Fitting an antibody to a winged helix-turn-helix domain

The most distinctive residue at this site is a proline, sitting in a loop with acidic residues close by on either side. It belongs to our target, an ArnR1-like winged helix-turn-helix domain-containing protein from Methanomicrobia, of which we may be seeing just one domain. All structures and binding outcomes here are computed, and none has been checked by experiment.

Here is the target: MNTEGMPLWKGTLDIPPKIGDDTKKMKRGVSTRSRWEIIQDILDVIVTTENRAKKTRIMKMAYLDWKNFQRHFGFLIDSGFIVEIDDPSEGTVYGLTRRGKELRSKLKDLELVVSV

And here is the starting antibody Fv: VH: EVKLEESGAELVRPGASVTLSCAASGYTFTDHLMHWVKQPPVGGLEWIGTLHPEKGATAYNQNFKGRATLTADKSSSTAYMELRSLTSEDSAVYYCTRGSPLPSPDGVYTALEYWGQGTSVTVSS VL: DIQMTQSPSSLSASLGGKVTITCQSSQDIRFVVGWYQHKPGKGPRLLIHYADELGPDIPSRFSGSGSGRDYSFSISNLEPEDTATYYCLQLRKFPYTFGAGTKLELK

Computed backbone of the complex, before any changes:
């Protein structure tokens, strides 16, 4: 089932942290993820942290450096997939909107289709 | 059938304190933030503060800092607001309102979705 | 603090018509705005949240739009029950702040 037969790095490759695109590092998809894999990982972290993770925790659990994180996270907020929530005990935390949950679901469906 | 039932009208003298209550039912009390909002007789609505009913954490509007205290009793599913050092400017209707859900796998909701009926406070000499 | 500038302050409109109310925030609020209906003697009622999403059991003749600092709220097919005061509210950051309100009267 979960094989990596799909060449996910080509055409959709986003910048891995501090490493050039043609580097031969054989990280299992963490440092050479496509833009959509990175987005999926961010959305999954938010769900795993029950819609209340702080920004830095999301970045760390999604294995992103600051610049990649800001680009993708900023897109998700600006597009209405992620919302900022004030919490009196935790400060600013982040959760998925209805559109964010739909995006995550569609990315999961796409992953299943292309991994068969 | 979410309900927020607020305590009855209050008539108080300047300088006194008042404690208002908001009894919640129809949902898990500790799963949602609770907010308090002021409606003066003239003018619009003003947010007073927010209470995390499980942790007891609070955030206050600076206009009420030091005069307002938000608390909750989890066993009775009731939120309280104490307002101290009352002046005639505190004469208003005060609402409790249930806000954004606390963390859950079902996501978040950025709204003040359910409101109490309001408690009238009159401060008169 | 984020200031919400709501206009107009009052409106008079005909049954079956349409009205539009606006709010401008002093900072980008990233869609985190709601619209509330308030009638005397009752608590406010949520109509729209997150700029354009209907509240529960709210008819689609209520609508919202906007982004950044500029947000709009509309009521179409006006009914007598729509006589009320309407408020925008930002929940982007503490302190939460309301617009000054718009009084709507139907003829």
């Amino acid at each position: 089932m979960n094989t990596e037969g799909m060449p996910l790095w080509k055409g959709t490759l986003d910048i891995p942290p501090k490493i050039g695109d043609d580097t031969k590092k054989m990280k299992r998809g963490v440092s050479t993820r496509s833009r959509w894999e990175i987005i999926q990982d961010i959305l999954d972290v938010i769900v795993t942290t029950e819609n209340r993770a702080k920004k830095t925790r999301i970045m760390k659990m999604a294995y992103l450096d600051w610049k990649n994180f800001q680009r993708h996270f900023g897109f998700l907020i600006d597009s209405g997939f992620i919302v900022e929530i004030d919490d009196p005990s935790e400060g600013t935390v982040y959760g998925l909107t209805r559109r964010g949950k739909e995006l995550r679901s569609k990315l999961k469906d796409l992953e299943l289709v292309v991994s068969v | 059938e979410v309900k927020l039932e607020e305590s009855g009208a209050e008539l108080v003298r300047p300088g006194a304190s008042v404690t208002l209550s908001c009894a919640a039912s129809g949902y898990t009390f500790t799963d949602h933030l609770m907010h308090w909002v002021k409606q003066p007789p003239v003018g619009g609505l003003e947010w007073i503060g927010t209470l995390h009913p499980e942790k007891g954490a609070t955030a206050y509007n600076q206009n009420f800092k030091g005069r307002a205290t938000l608390t909750a009793d989890k066993s009775s599913s009731t939120a309280y607001m104490e307002l101290r050092s009352l002046t005639s400017e505190d004469s208003a209707v005060y609402y409790c309102t249930r806000g954004s859900p606390l963390p859950s796998p079902d996501g978040v909701y950025t709204a003040l979705e359910y409101w109490g009926q309001g408690t009238s406070v009159t401060v008169s000499s | 603090d984020i200031q919400m500038t709501q206009s107009p302050s009052s409106l008079s409109a005909s049954l079956g018509g349409k009205v539009t109310i606006t709010c401008q925030s002093s900072q980008d609020i990233r869609f985190v705005v709601g619209w509330y209906q308030h009638k005397p003697g009752k608590g406010p009622r949520l109509l729209i949240h997150y700029a354009d999403e209907l509240g529960p059991d709210i008819p689609s003749r209520f609508s919202g739009s906007g982004s950044g600092r500029d947000y709009s709220f509309s009521i179409s097919n006006l009914e007598p029950e729509d006589t009320a005061t309407y408020y925008c509210l930002q929940l982007r950051k503490f302190p939460y702040t309301f617009g000054a309100g718009t009084k709507l009267e139907l003829k």

I mark heavy-chain residues H: and light-chain residues L:, and leave target residues bare. Numbering runs sequentially along each chain. Our proline is Pro88, and the heavy chain meets it with H:Leu33, H:Thr50 and H:Ala57. CDR-H3 reaches the loop from Glu50 to Arg52, while the light chain spans helices and a strand. Each trial is compared with the best design so far, which I call the template.

We begin with L:Tyr50Val in CDR-L2, and predicted binding is reduced. The tyrosine rests against Val83 on the strand and against Thr97. With valine, the model cannot place the antibody with confidence. A short, branched side chain probably fails to cover the surface that the broad ring spans. We keep the tyrosine.

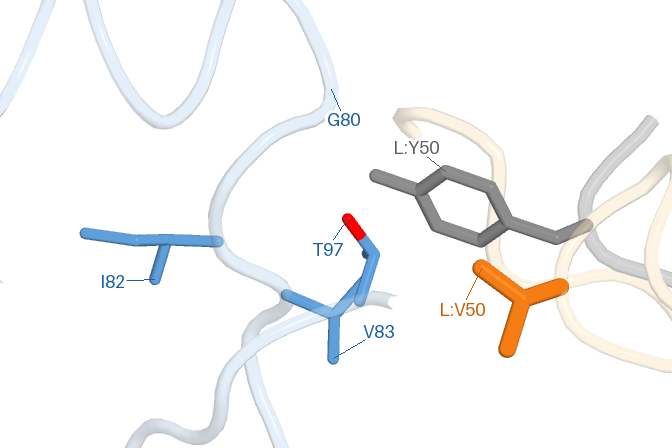
L:Tyr50Val near Val83 and Thr97, with the old side chain gray, the new one orange and target residues blue. Dashes in these pictures mark polar contacts in a single prediction; a bond that most other predictions lack is treated as absent in the text.

Next, H:Ser104Asn in CDR-H3 leaves predicted binding essentially unchanged. Serine makes a main-chain to main-chain hydrogen bond with Glu50 and a backbone hydrogen bond with Asn51. Asparagine retains only the Asn51 bond, while nearby H:Val108 picks up packing on Val83 and Leu96. Those changes may offset each other, and the template stays as it is.

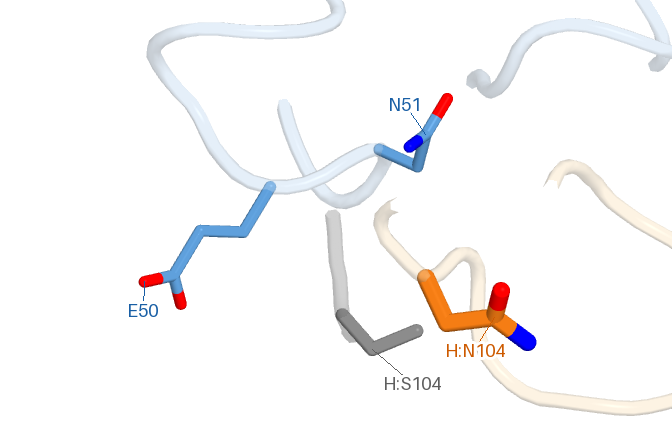
H:Ser104Asn beside Glu50 and Asn51.

In CDR-H1, H:Leu33Met is predicted to be tolerated. Both side chains pack on Pro88, and H:Val108 again gains contact with Val83. Flexible, nonpolar methionine seems to suit the proline ring about as well as leucine does. With no advantage in sight, leucine remains.

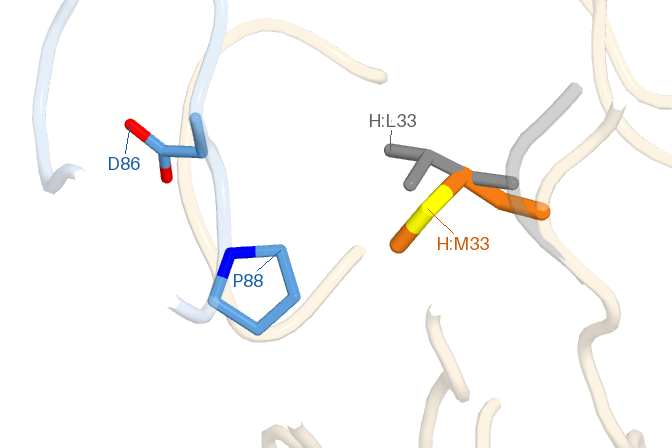
H:Leu33Met with Asp86 and Pro88.

Now take L:Arg30Lys in CDR-L1, which gives a predicted gain. Lysine does what arginine did, lying against Ile77 and forming a salt bridge with Asp78 on the helix. The differences are elsewhere: L:Phe31 adds packing on Ser79, L:Glu53 on Arg98 and L:Arg92 on Glu84, although H:Thr110 leaves Val83. Perhaps the slimmer cation lets the light chain settle closer. The lysine goes into the template.

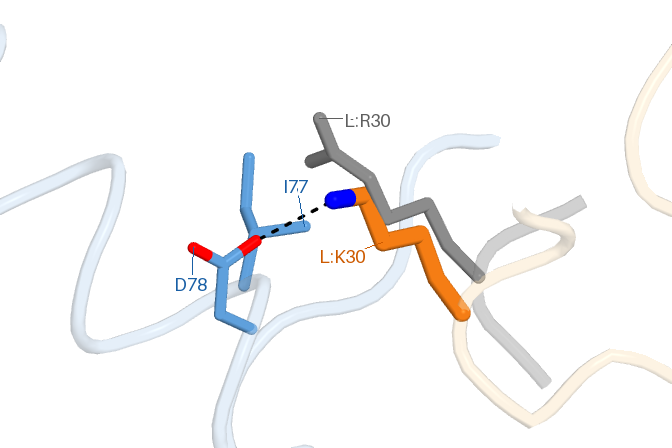
L:Arg30Lys next to Ile77 and Asp78.

With L:Phe94Asp in CDR-L3, we see a large predicted loss. Phenylalanine packs on Asp86 and Pro88 in the template, and has a backbone hydrogen bond with Asp86. The aspartate variant yields no reliable complex. It removes the ring and brings a negative charge toward Asp86 and Asp87, and either could plausibly hurt. The swap is dropped.

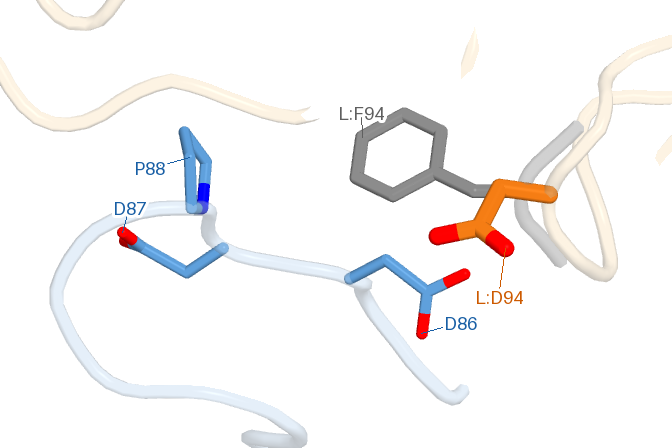
L:Phe94Asp at the loop of Asp86, Asp87 and Pro88.

What about L:Glu53Asp in CDR-L2? Predicted binding is about the same. The shorter acid keeps the salt bridge with Arg98 but gives up packing against it, and L:Phe31 loses touch with Ser79. The charge pairing seems to matter more than the exact length. Glutamate stays.

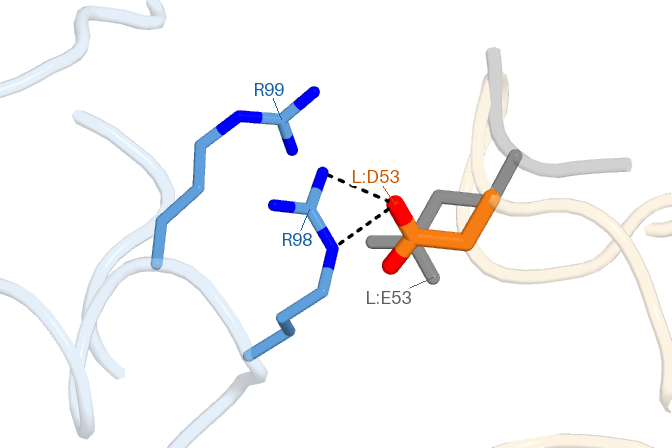
L:Glu53Asp with Arg98 and Arg99.

The next trial combines L:Phe31Ile in CDR-L1 with L:Arg92Tyr and L:Phe94Asn in CDR-L3, and the design is far less likely to bind, by the model. In the template, L:Phe31 covers Ser79 and Gly80, L:Arg92 packs and pairs with Glu84, and L:Phe94 lies on the proline loop. After the swaps, no trustworthy pose emerges. We cannot apportion the blame, although both designs lacking the L:Phe94 ring fare badly, which suggests it matters. None of these swaps is kept.

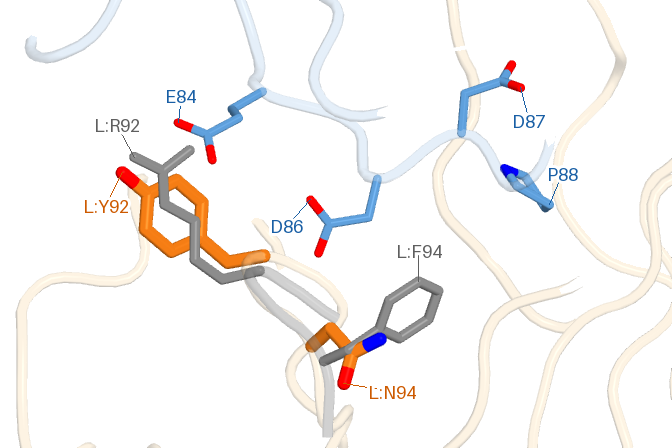
L:Phe94Asn and L:Arg92Tyr with Glu84, Asp86, Asp87 and Pro88.

Also in CDR-L3, L:Tyr96Trp is predicted to be advantageous. Tyrosine only grazes Asp86, and tryptophan has no consistent target contact at all, but the antibody shifts its pose. L:Val32 now meets Ile85 and L:Phe94 meets Asp87. Meanwhile, H:Lys55 loses its packing on Ser89, H:Pro103 on Asn51 and H:Val108 on Gly95. The benefit is presumably indirect, through how the antibody sits. Tryptophan joins the template.

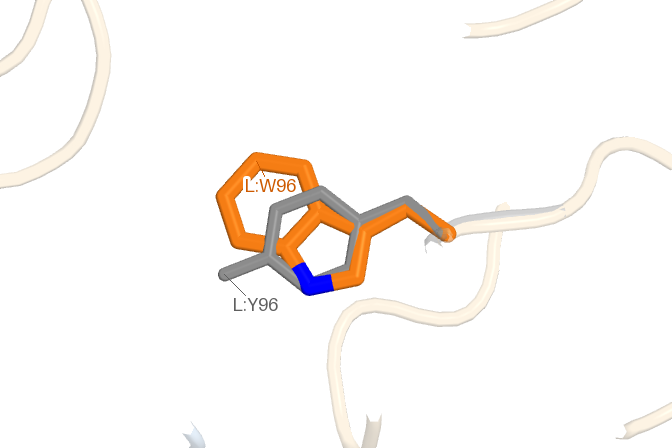
L:Tyr96Trp with the old binder laid onto the new pose and no target residue close enough to draw.

On the heavy chain, we now make H:Ala57Gly in CDR-H2 together with H:Pro103Arg and H:Gly107Thr in CDR-H3, and predicted binding is improved. Alanine packed on Pro88 and Ser89, whereas glycine makes a backbone hydrogen bond with Ser89. Proline packed on Arg52; arginine packs on both Glu50 and Arg52 and forms a salt bridge with Glu90, at the price of placing its charge near that of Arg52. And where glycine merely brushed Asn51 and Lys101, threonine sits against Thr97 and Lys101.

The pose moves again. H:His52 and H:Lys55 close on Ser89, and H:Lys55 packs on Glu90, but the recent contacts with Ile85 and Asp87 disappear, as does a hydrogen bond from H:Asp106 to Lys101. Any of the swaps could contribute to the gain, and all three are carried forward.

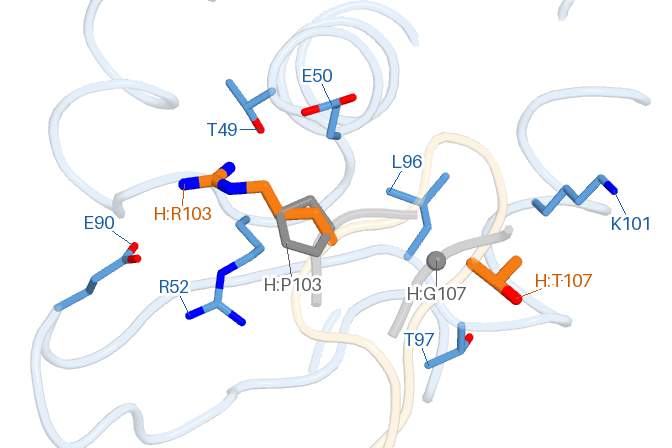
H:Pro103Arg and H:Gly107Thr among Glu50, Arg52, Glu90, Thr97 and Lys101.

Then comes H:Arg103Asn, a predicted loss. Asparagine scarcely reaches Glu50, and both the Glu90 salt bridge and the packing on Arg52 are gone. H:Leu102 also loses its backbone hydrogen bond with Arg52, and H:Asp106 its packing on Lys101. I infer that a long, positive side chain is worth more here than relief from the repulsion with Arg52. Arginine stays.

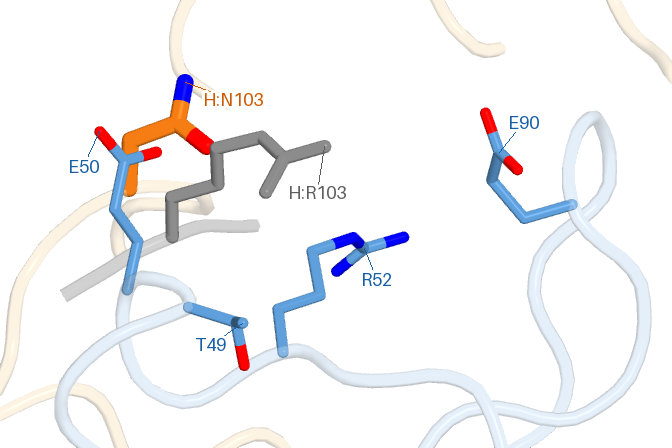
H:Arg103Asn with Glu50, Arg52 and Glu90.

We return to L:Glu53Asp on the current template, and it is again predicted to be tolerated. This time aspartate preserves both the packing and the salt bridge with Arg98. Either acid appears to serve, so we leave glutamate in place.

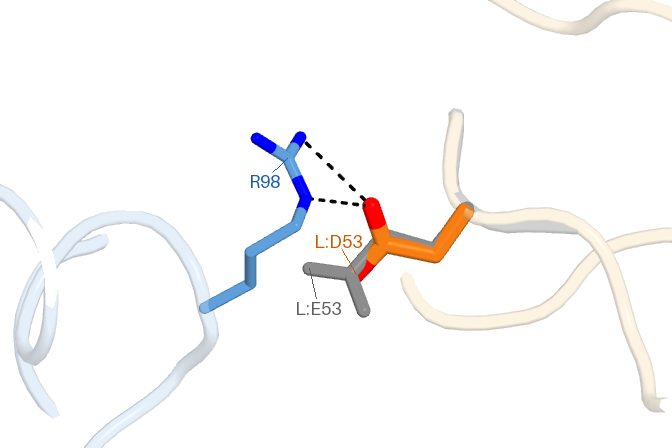
L:Glu53Asp beside Arg98, with the old binder laid onto the new pose.

Back in CDR-H1, H:Leu33Ile is predicted to be damaging. Isoleucine still packs on Pro88, so the contacts do not explain the result. It branches closer to the backbone than leucine or methionine, which may make for a poorer fit. We hold on to leucine.

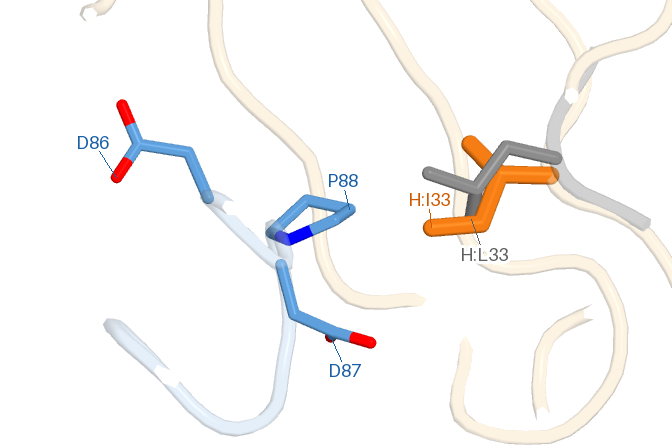
H:Leu33Ile facing Asp86, Asp87 and Pro88.

With H:Ser104Tyr, the antibody is less likely to bind, by the model. Serine's hydrogen bonds with Glu50 and Asn51 give way to glancing contact. Next door, H:Arg103 moves away from Arg52 and loses its salt bridge with Glu90, while H:Thr107 gains packing on Arg98. Since asparagine was tolerated earlier, the likely trouble is a ring too bulky to let this loop lie close. Serine remains.

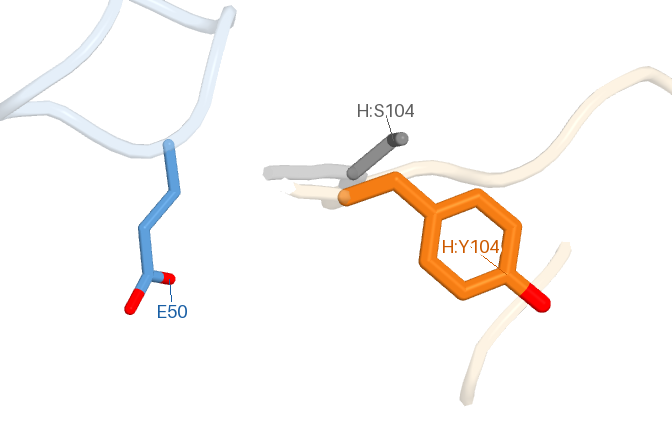
H:Ser104Tyr near Glu50.

Now L:Trp96Tyr restores the original residue, and the result is a predicted gain. Tryptophan had no lasting hold on the target, and tyrosine again just skims Asp86. Elsewhere, H:Arg103 trades its Glu90 salt bridge for one with Glu50 and stops packing on Arg52. H:Thr107 gains contact with Leu96, and L:Phe94 with Pro88. Notice that the opposite swap was favored before the heavy chain changed. The preference at this position seems to depend on the rest of the antibody, and tyrosine goes back into the template.

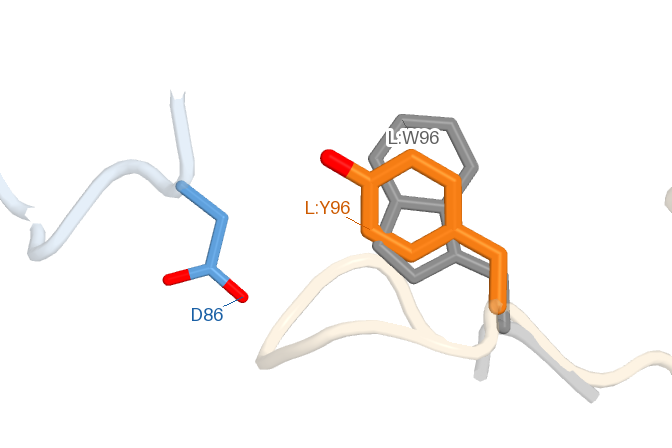
L:Trp96Tyr near Asp86.

That gives us the best design of the run. It carries L:Arg30Lys, H:Ala57Gly, H:Pro103Arg and H:Gly107Thr. Its modelled interface is confident, and its predicted binding is greatly improved over the start.

Here is its sequence: VH: EVKLEESGAELVRPGASVTLSCAASGYTFTDHLMHWVKQPPVGGLEWIGTLHPEKGGTAYNQNFKGRATLTADKSSSTAYMELRSLTSEDSAVYYCTRGSPLRSPDTVYTALEYWGQGTSVTVSS VL: DIQMTQSPSSLSASLGGKVTITCQSSQDIKFVVGWYQHKPGKGPRLLIHYADELGPDIPSRFSGSGSGRDYSFSISNLEPEDTATYYCLQLRKFPYTFGAGTKLELK

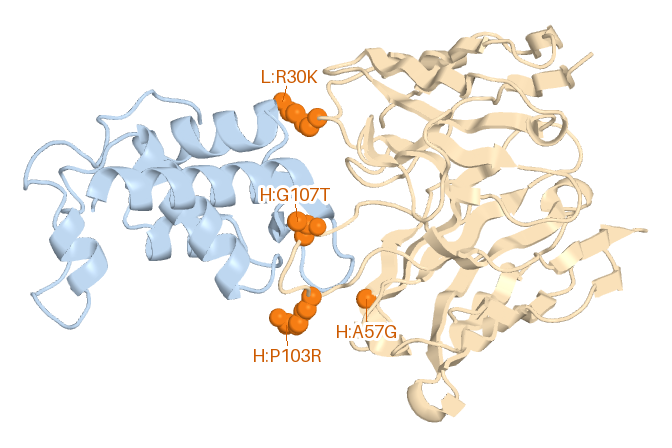
The whole final complex, with the target pale blue, the binder pale orange and side chains that differ from the start as orange spheres.

So what does this target want from a binder? The predictions favor nonpolar packing around Pro88, with phenylalanine at L:94 and leucine or, in an earlier template, methionine at H:33. They favor a broad ring at L:50 over Val83 and Thr97. They also favor matched charges: lysine at L:30 for Asp78, either acid at L:53 for Arg98, and arginine at H:103 within reach of Glu50 or Glu90. A small polar residue at H:104 keeps hydrogen bonding with the Glu50 to Asn51 loop.

The best design also has H:Gly57 at Ser89, H:Thr107 against Leu96, Thr97 and Lys101, L:Phe31 over Ser79 and Gly80, and L:Arg92 paired with Glu84, though no trial tests these singly. The predictions argue against replacing the L:50 or L:94 rings with small side chains, particularly an acid beside Asp86, and against isoleucine at H:33, a short neutral residue at H:103 or a bulky ring at H:104. And they suggest rechecking an indirect position such as L:96 whenever the pose moves.